# Recognizing the surface of phage tail protein X

An aspartate stands out on one face of phage tail protein X, from Alphaproteobacteria. It carries a negative charge beside a largely nonpolar stretch of proline, valine, leucine and alanine, against which a 92-residue minibinder lays its strands and loops.

Target sequence: MDSVRAIEGDTLDALIWRARGLGPVDLPAVLAANPGLAALGPVLPKGTPVRLPDTPTPAAKVRDTLNLWD

Starting binder: SPEKKEVALPFNKKYIIILELEKFPDGAKVALLYLQKIGDKSIPKEPHFTLIKYPDGAITSRIYLFDPDVDEKLVKEAIKKAKDVIKDFLNQ

Co-folded model of the target and the binder:
Amino acid sequence: MDSVRAIEGDTLDALIWRARGLGPVDLPAVLAANPGLAALGPVLPKGTPVRLPDTPTPAAKVRDTLNLWD
Amino acid sequence: SPEKKEVALPFNKKYIIILELEKFPDGAKVALLYLQKIGDKSIPKEPHFTLIKYPDGAITSRIYLFDPDVDEKLVKEAIKKAKDVIKDFLNQ
């Protein structure tokens, strides 16, 4: 398990996809590997280290639905 | 340590909704929504919807479209069906 650093404006899902092609199924495992990461909020501070597992590239198409839930 | 729960909900003739609901020690809560085909022994590999509630109360969510038989309208119907269960979970 290696780590990467957040860039300006990263959300966790964007970071894991950009860095290692990790998909939505992997979100709980990433949160478990990074205790306290969620306390930093949805947008990670630039330079935040995030530990990532290795996985195959996912094939999902992504849409932002934040407004749908409120 | 994470607390994980699975809930199955009826949906339509083709699919059952499977929710994986997980709380994390830091206060984060994650909901994953899968569509499991009725009569299929395989477990769905990818969720069609994710939601994260952060310790500060912020919520993010996304829809994932990877199955040609599952369009955005169908996923939105599944989310509507699951909404009360997810809301109850988020308030625990």

All structures and outcomes here come from computation, and none from experiment. Each round makes two replacements in the binder and is compared with the template, the best design so far.

## The strands and their flanking loops

Round 1 puts asparagine in place of Pro47 and methionine in place of Leu51, and computed binding goes down. In the template, the loop proline rests on the target's Pro24 and Val25, while the leucine, in strand 4, meets its Trp69. The variant has no reliable pose, so a loss of nonpolar fit is only an inference.

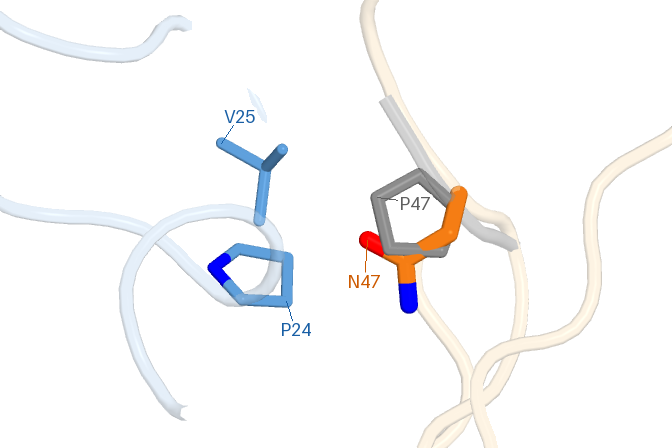
Asparagine (orange) in place of Pro47 (gray), overlaid on the template's pose beside target Pro24 and Val25 (blue). Throughout, dashed lines are the polar contacts of just the one model drawn; the text counts only contacts that most of the models share.

With glutamine in place of Arg62 and tryptophan in place of Lys83, round 2 leaves computed binding about level. The arginine, in strand 5, forms a salt bridge with target Asp13, which glutamine only grazes. The helix lysine lies against target Trp69, whereas tryptophan finds no lasting partner. The binder shifts and sheds other Trp69 contacts too, losses that do not explain the even result. The template stays.

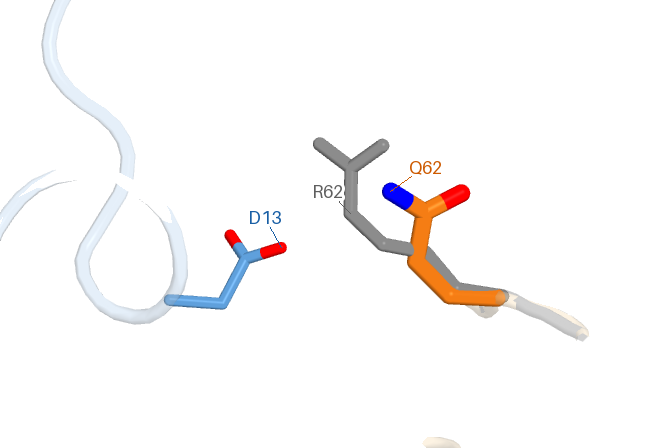
Glutamine in place of Arg62 near target Asp13, with the template overlaid on the new pose.

Round 3 tries histidine in place of Thr50 and isoleucine in place of Pro55. Computed binding goes down sharply. The threonine, in strand 4, touches target Pro24 and Leu27, and the loop proline covers target Ala38 and Ala39. Removing proline may loosen the loop, but the variant cannot be placed with confidence.

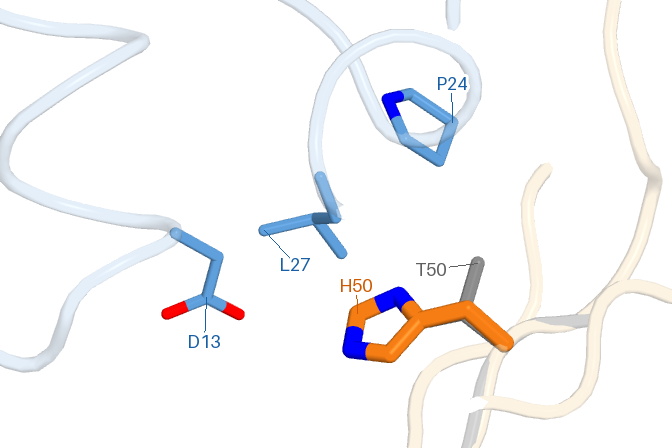
Histidine in place of Thr50, overlaid on the template's pose beside target Asp13, Pro24 and Leu27.

Lysine in place of Phe24 and arginine in place of Ile59 send computed binding far down in round 4. The phenylalanine, in strand 2, covers target Pro28, Leu31 and Ala32, and the isoleucine, in strand 5, meets target Trp69. No dependable pose emerges, plausibly because both replacements bring charge to nonpolar contacts.

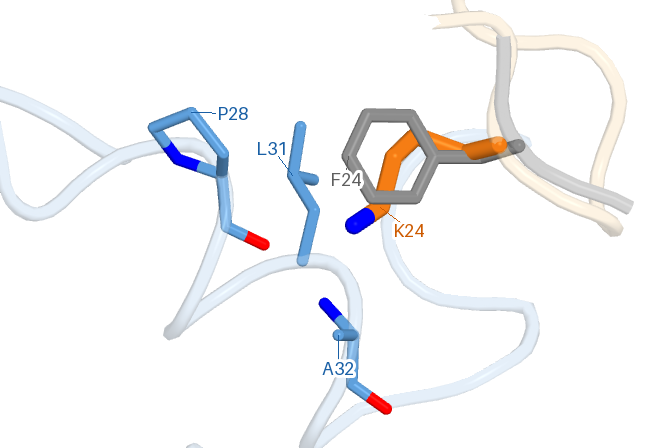
Lysine in place of Phe24, overlaid on the template's pose beside target Pro28, Leu31 and Ala32.

In round 5, with phenylalanine in place of Leu32 and isoleucine in place of Pro47, computed binding goes down. The leucine, in strand 3, sits against target Pro28, close to the binder proline's seat on target Pro24 and Val25. The new arrangement is uncertain, but both replacements are nonpolar, which suggests that shape matters here too.

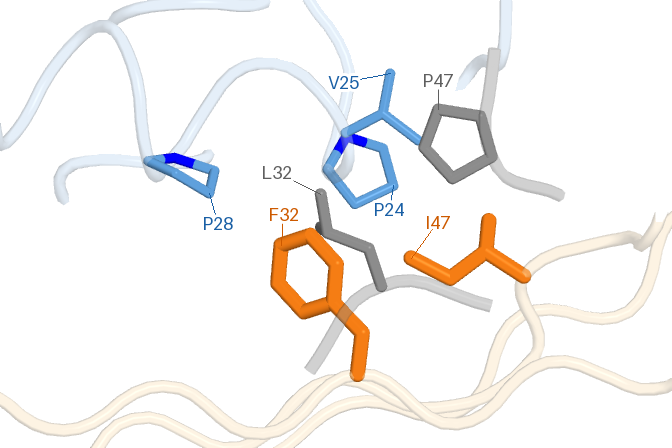
Phenylalanine in place of Leu32 and isoleucine in place of Pro47, with target Pro24, Val25 and Pro28.

## The rim and the target's C-terminal stretch

Round 6 sets tyrosine in place of both Ile59 and Ile63, and computed binding holds roughly steady. Along strand 5, Tyr59 keeps the contact with target Trp69 and hydrogen-bonds to target Asp70. Tyr63 trades a backbone hydrogen bond with target Arg63 for packing against target Asp64, Leu66 and Leu68. Binder Lys83 also bonds to the Trp69 backbone. Gains and losses may cancel, and neither tyrosine is kept.

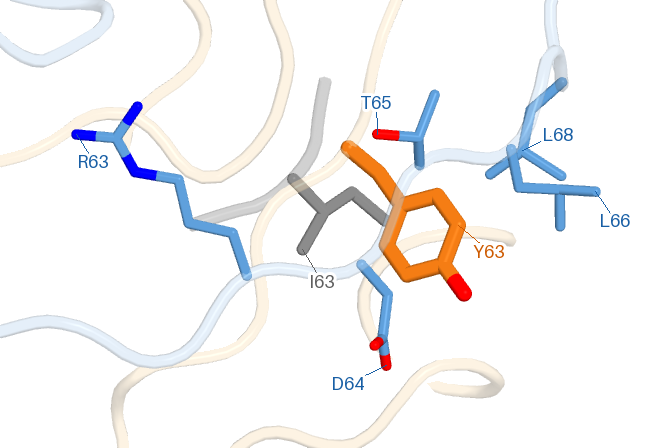
Tyrosine in place of Ile63, with target Arg63, Asp64, Thr65, Leu66 and Leu68.

Glutamine in place of both Glu46 and Phe66 makes computed binding go up in round 7. These loop positions touch target Val25 and Ala60, respectively, both before and after, so the contacts do not explain the gain. A neutral amide may be easier than a carboxylate to hold against valine. Both glutamines enter the template.

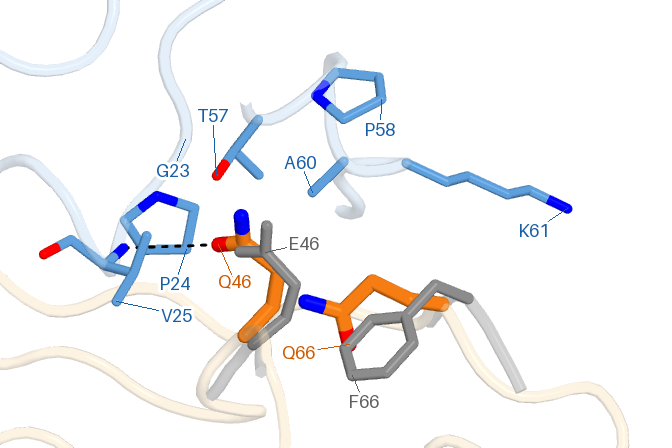
Glutamine in place of Glu46 and Phe66, with target residues including Val25 and Ala60.

Round 8 brings glycine in place of Asp26 and isoleucine in place of Tyr54, and computed binding goes down steeply. The loop aspartate hydrogen-bonds to the backbone of target Gly36, while the tyrosine, in strand 4, spans target Ala38, Gly41 and Pro42. Glycine has no side chain for that bond, and isoleucine lacks a flat ring. Either loss could matter, but the variant's pose is unresolved.

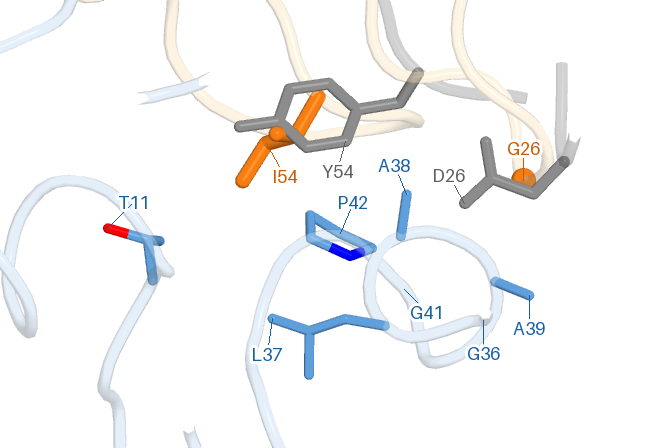
Glycine in place of Asp26 and isoleucine in place of Tyr54, with target Gly36, Ala38, Gly41 and Pro42.

## Strand 4 and the surface around target Asp13

With serine in place of Glu22 and tyrosine in place of Thr50, computed binding goes up in round 9. Position 22, in strand 2, only brushes target Pro28 in either form. Tyr50 retains target Pro24 and Leu27 and reaches target Asp13 with a hydrogen bond, as binder Tyr64 now does too. That reach probably outweighs the contacts lost elsewhere, with target Gly36, Val62 and Trp69. Both replacements are carried forward.

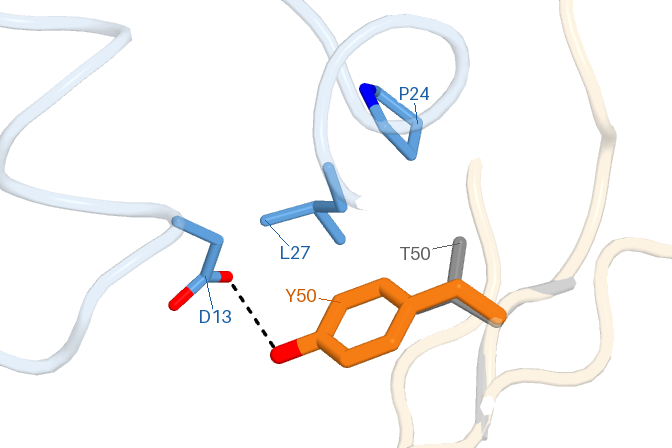
Tyrosine in place of Thr50 near target Asp13, Pro24 and Leu27, with the template overlaid on the new pose.

Round 10 combines leucine in place of Gln46 with isoleucine in place of Tyr54. Computed binding goes far down. No trustworthy pose shows what becomes of the glutamine's contact with target Val25 or the tyrosine's with target Ala38, Gly41 and Pro42. Isoleucine at 54 is shared with round 8, making the lost ring the likelier cause.

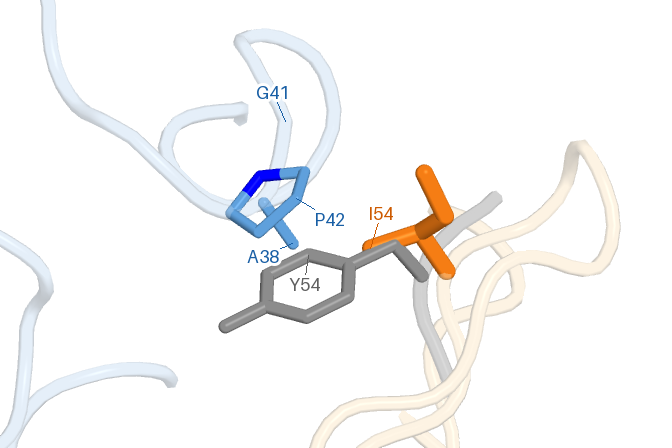
Isoleucine in place of Tyr54, overlaid on the template's pose beside target Ala38, Gly41 and Pro42.

Serine in place of Tyr50 and phenylalanine in place of Gln66 take computed binding down in round 11. Phenylalanine regains target Ala60, which the glutamine no longer holds steadily. Serine, however, scarcely reaches target Pro24 and Leu27, the binder shifts, and both tyrosine hydrogen bonds to target Asp13 disappear. A hydroxyl on so short a side chain seems a poor substitute.

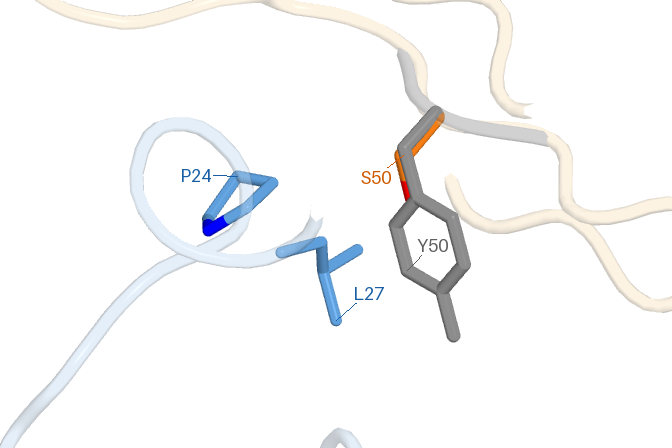
Serine in place of Tyr50 near target Pro24 and Leu27, with the template overlaid on the new pose.

In round 12, isoleucine in place of Gln46 and valine in place of Ile52 drive computed binding down sharply. The glutamine lies on target Val25, and Ile52, in strand 4, on target Leu27. Valine may fall short of the leucine, or a branched residue may strain the loop. No reliable pose is available to decide.

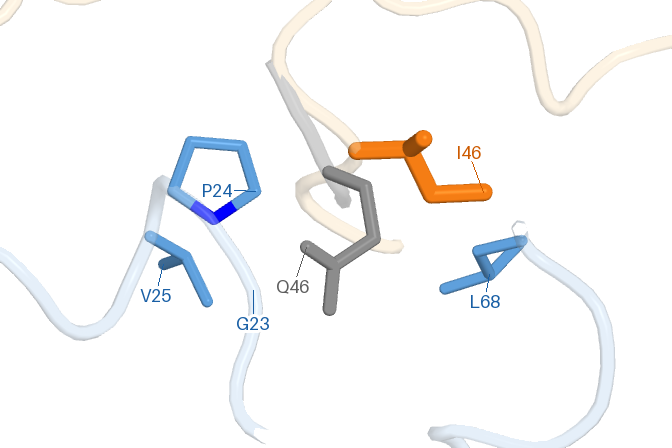
Isoleucine in place of Gln46, overlaid on the template's pose beside target Gly23, Pro24 and Val25.

Round 13 introduces alanine in place of Lys45 and tryptophan in place of Tyr50, and computed binding goes up. Loop position 45 only skims the target either way. Tryptophan covers target Asp13, Pro24 and Leu27, although the hydrogen bonds from binder positions 50 and 64 are gone. The pose adjusts, bringing binder Val30, Ser42 and Gln46 against target Pro28, Val62 and Gly23, respectively. Broad packing appears to be worth more than those bonds. This variant becomes the template.

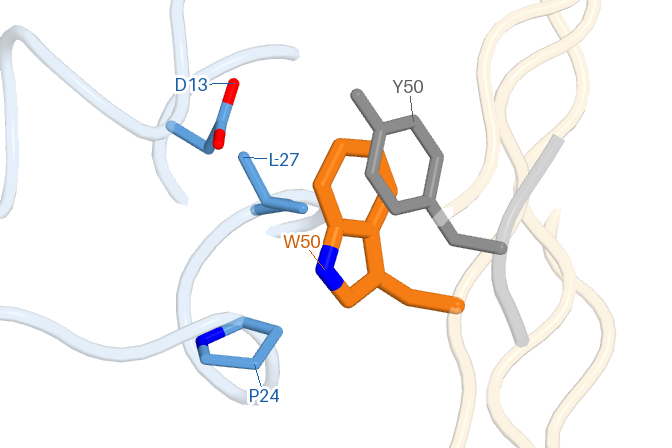
Tryptophan in place of Tyr50, with target Asp13, Pro24 and Leu27.

## The loop at target Pro42

With tryptophan in place of Pro44 and tyrosine in place of Thr60, round 14 sees computed binding go down by a wide margin. Loop position 44 has no stable target contact before or after. In strand 5, Tyr60 keeps target Pro42 and adds target Thr11, but binder Leu32 and Ser42 lose target Val25 and Val62. Added bulk or a looser loop may disturb the wider fit.

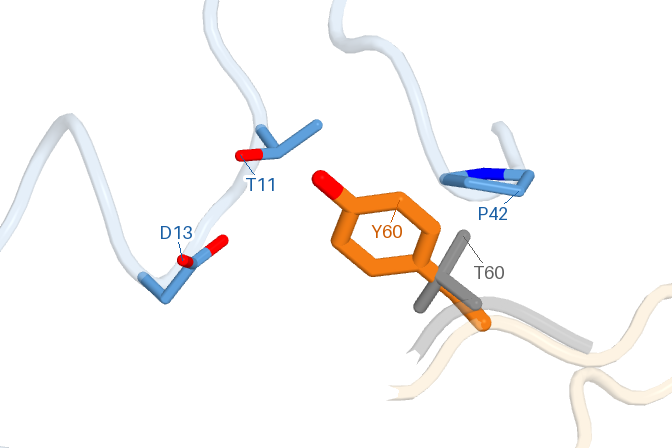
Tyrosine in place of Thr60, with target Thr11, Asp13 and Pro42.

Round 15 uses glutamine in place of Ser42 and valine in place of Tyr54. Computed binding goes down steeply. The loop glutamine preserves serine's contact with target Val62, while valine keeps target Ala38 and Pro42 but misses Gly41. Glycine leaves its backbone open to a flat ring, which may explain why every variant lacking Tyr54 fares poorly.

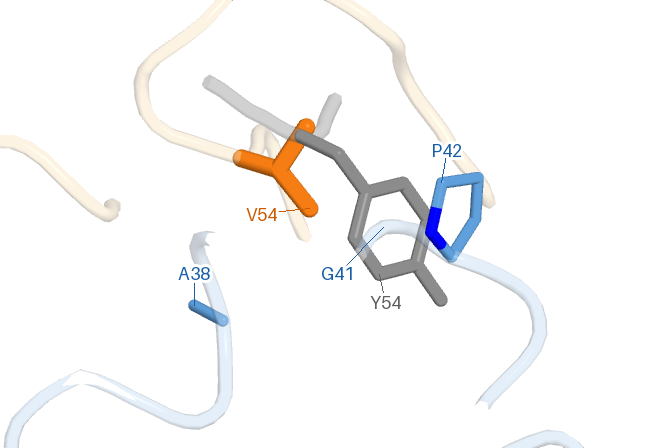
Valine in place of Tyr54, with target Ala38, Gly41 and Pro42.

## The helix from target Pro24 to Pro28

Valine in place of Leu32 and leucine in place of Tyr34, both in strand 3, send computed binding far down in round 16. Leu32 bridges target Val25 and Pro28, whereas valine meets target Pro24 in a shifted pose. Position 34 remains marginal, and binder Gln46 loses target Gly23 and a hydrogen bond to the Val25 backbone. The smaller side chains may seat the sheet less well.

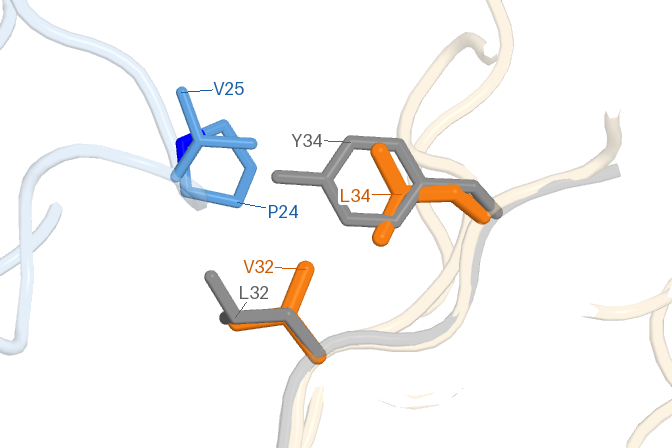
Valine in place of Leu32 and leucine in place of Tyr34 near target Pro24 and Val25, with the template overlaid on the new pose.

Round 17 has leucine in place of Ser22 and alanine in place of Trp50, and computed binding goes down. Leucine makes fuller contact with target Pro28, but alanine loses target Asp13 and hardly reaches Pro24 and Leu27. The binder shifts, and its Val30 leaves target Pro28. The missing indole is the probable cause.

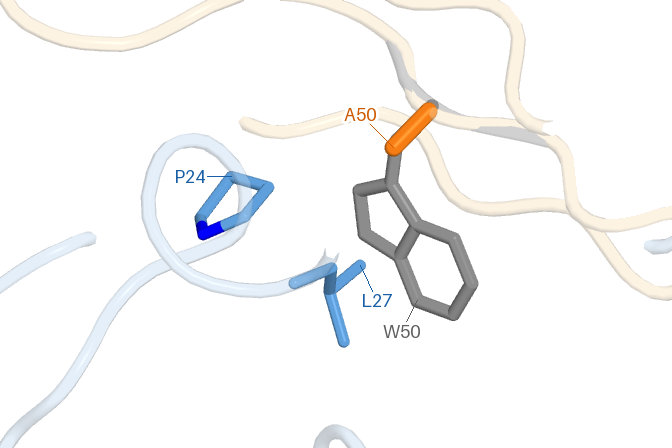
Alanine in place of Trp50 near target Pro24 and Leu27, with the template overlaid on the new pose.

In round 18, with tyrosine in place of Leu32 and methionine in place of Pro55, computed binding goes down sharply. The leucine's seat on target Val25 and Pro28 may be too tight for a ring, and methionine lacks proline's rigidity over target Ala38 and Ala39. The variant's placement is too uncertain to confirm either idea.

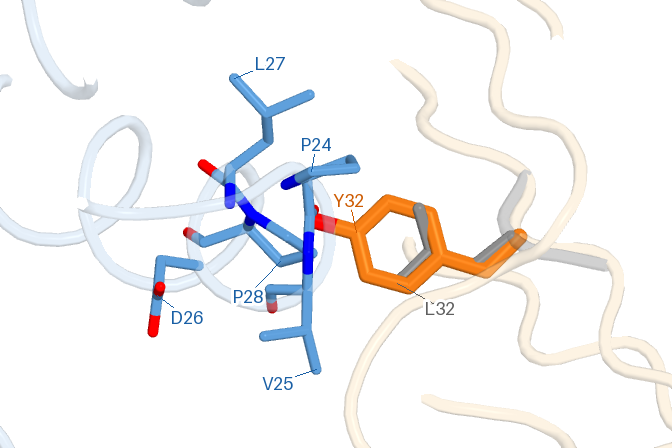
Tyrosine in place of Leu32, overlaid on the template's pose beside target Pro24 through Pro28.

## The interface as a whole

The best design is the template from round 13, with computed binding far above that of the start. It carries Ser22, Ala45, Gln46, Trp50 and Gln66, and its modelled interface is a confident one.

Final binder: SPEKKEVALPFNKKYIIILELSKFPDGAKVALLYLQKIGDKSIPAQPHFWLIKYPDGAITSRIYLQDPDVDEKLVKEAIKKAKDVIKDFLNQ

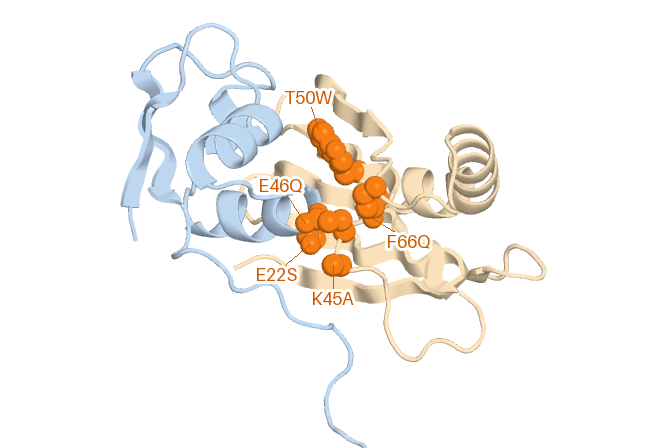
The final complex, with the target pale blue, the binder pale orange and side chains that differ from the start as orange spheres.

Because replacements come in pairs, preferences at single positions remain inferences. The predictions favor a large aromatic residue at binder position 50, tryptophan or else tyrosine, across target Asp13, Pro24 and Leu27, and a tyrosine at 54 over target Ala38, Gly41 and Pro42. Around these they favor closely fitted nonpolar side chains, the binder's Phe24, Leu32, Pro47, Ile52 and Pro55, with a neutral, polar glutamine at 46 beside target Val25. The salt bridge from binder Arg62 and the contacts with target Trp69 appear less essential.

The predictions disfavor small side chains at binder position 50, branched aliphatic ones at 46 or 54, resizing Leu32, removing the loop prolines, and placing charge against the target's nonpolar patches.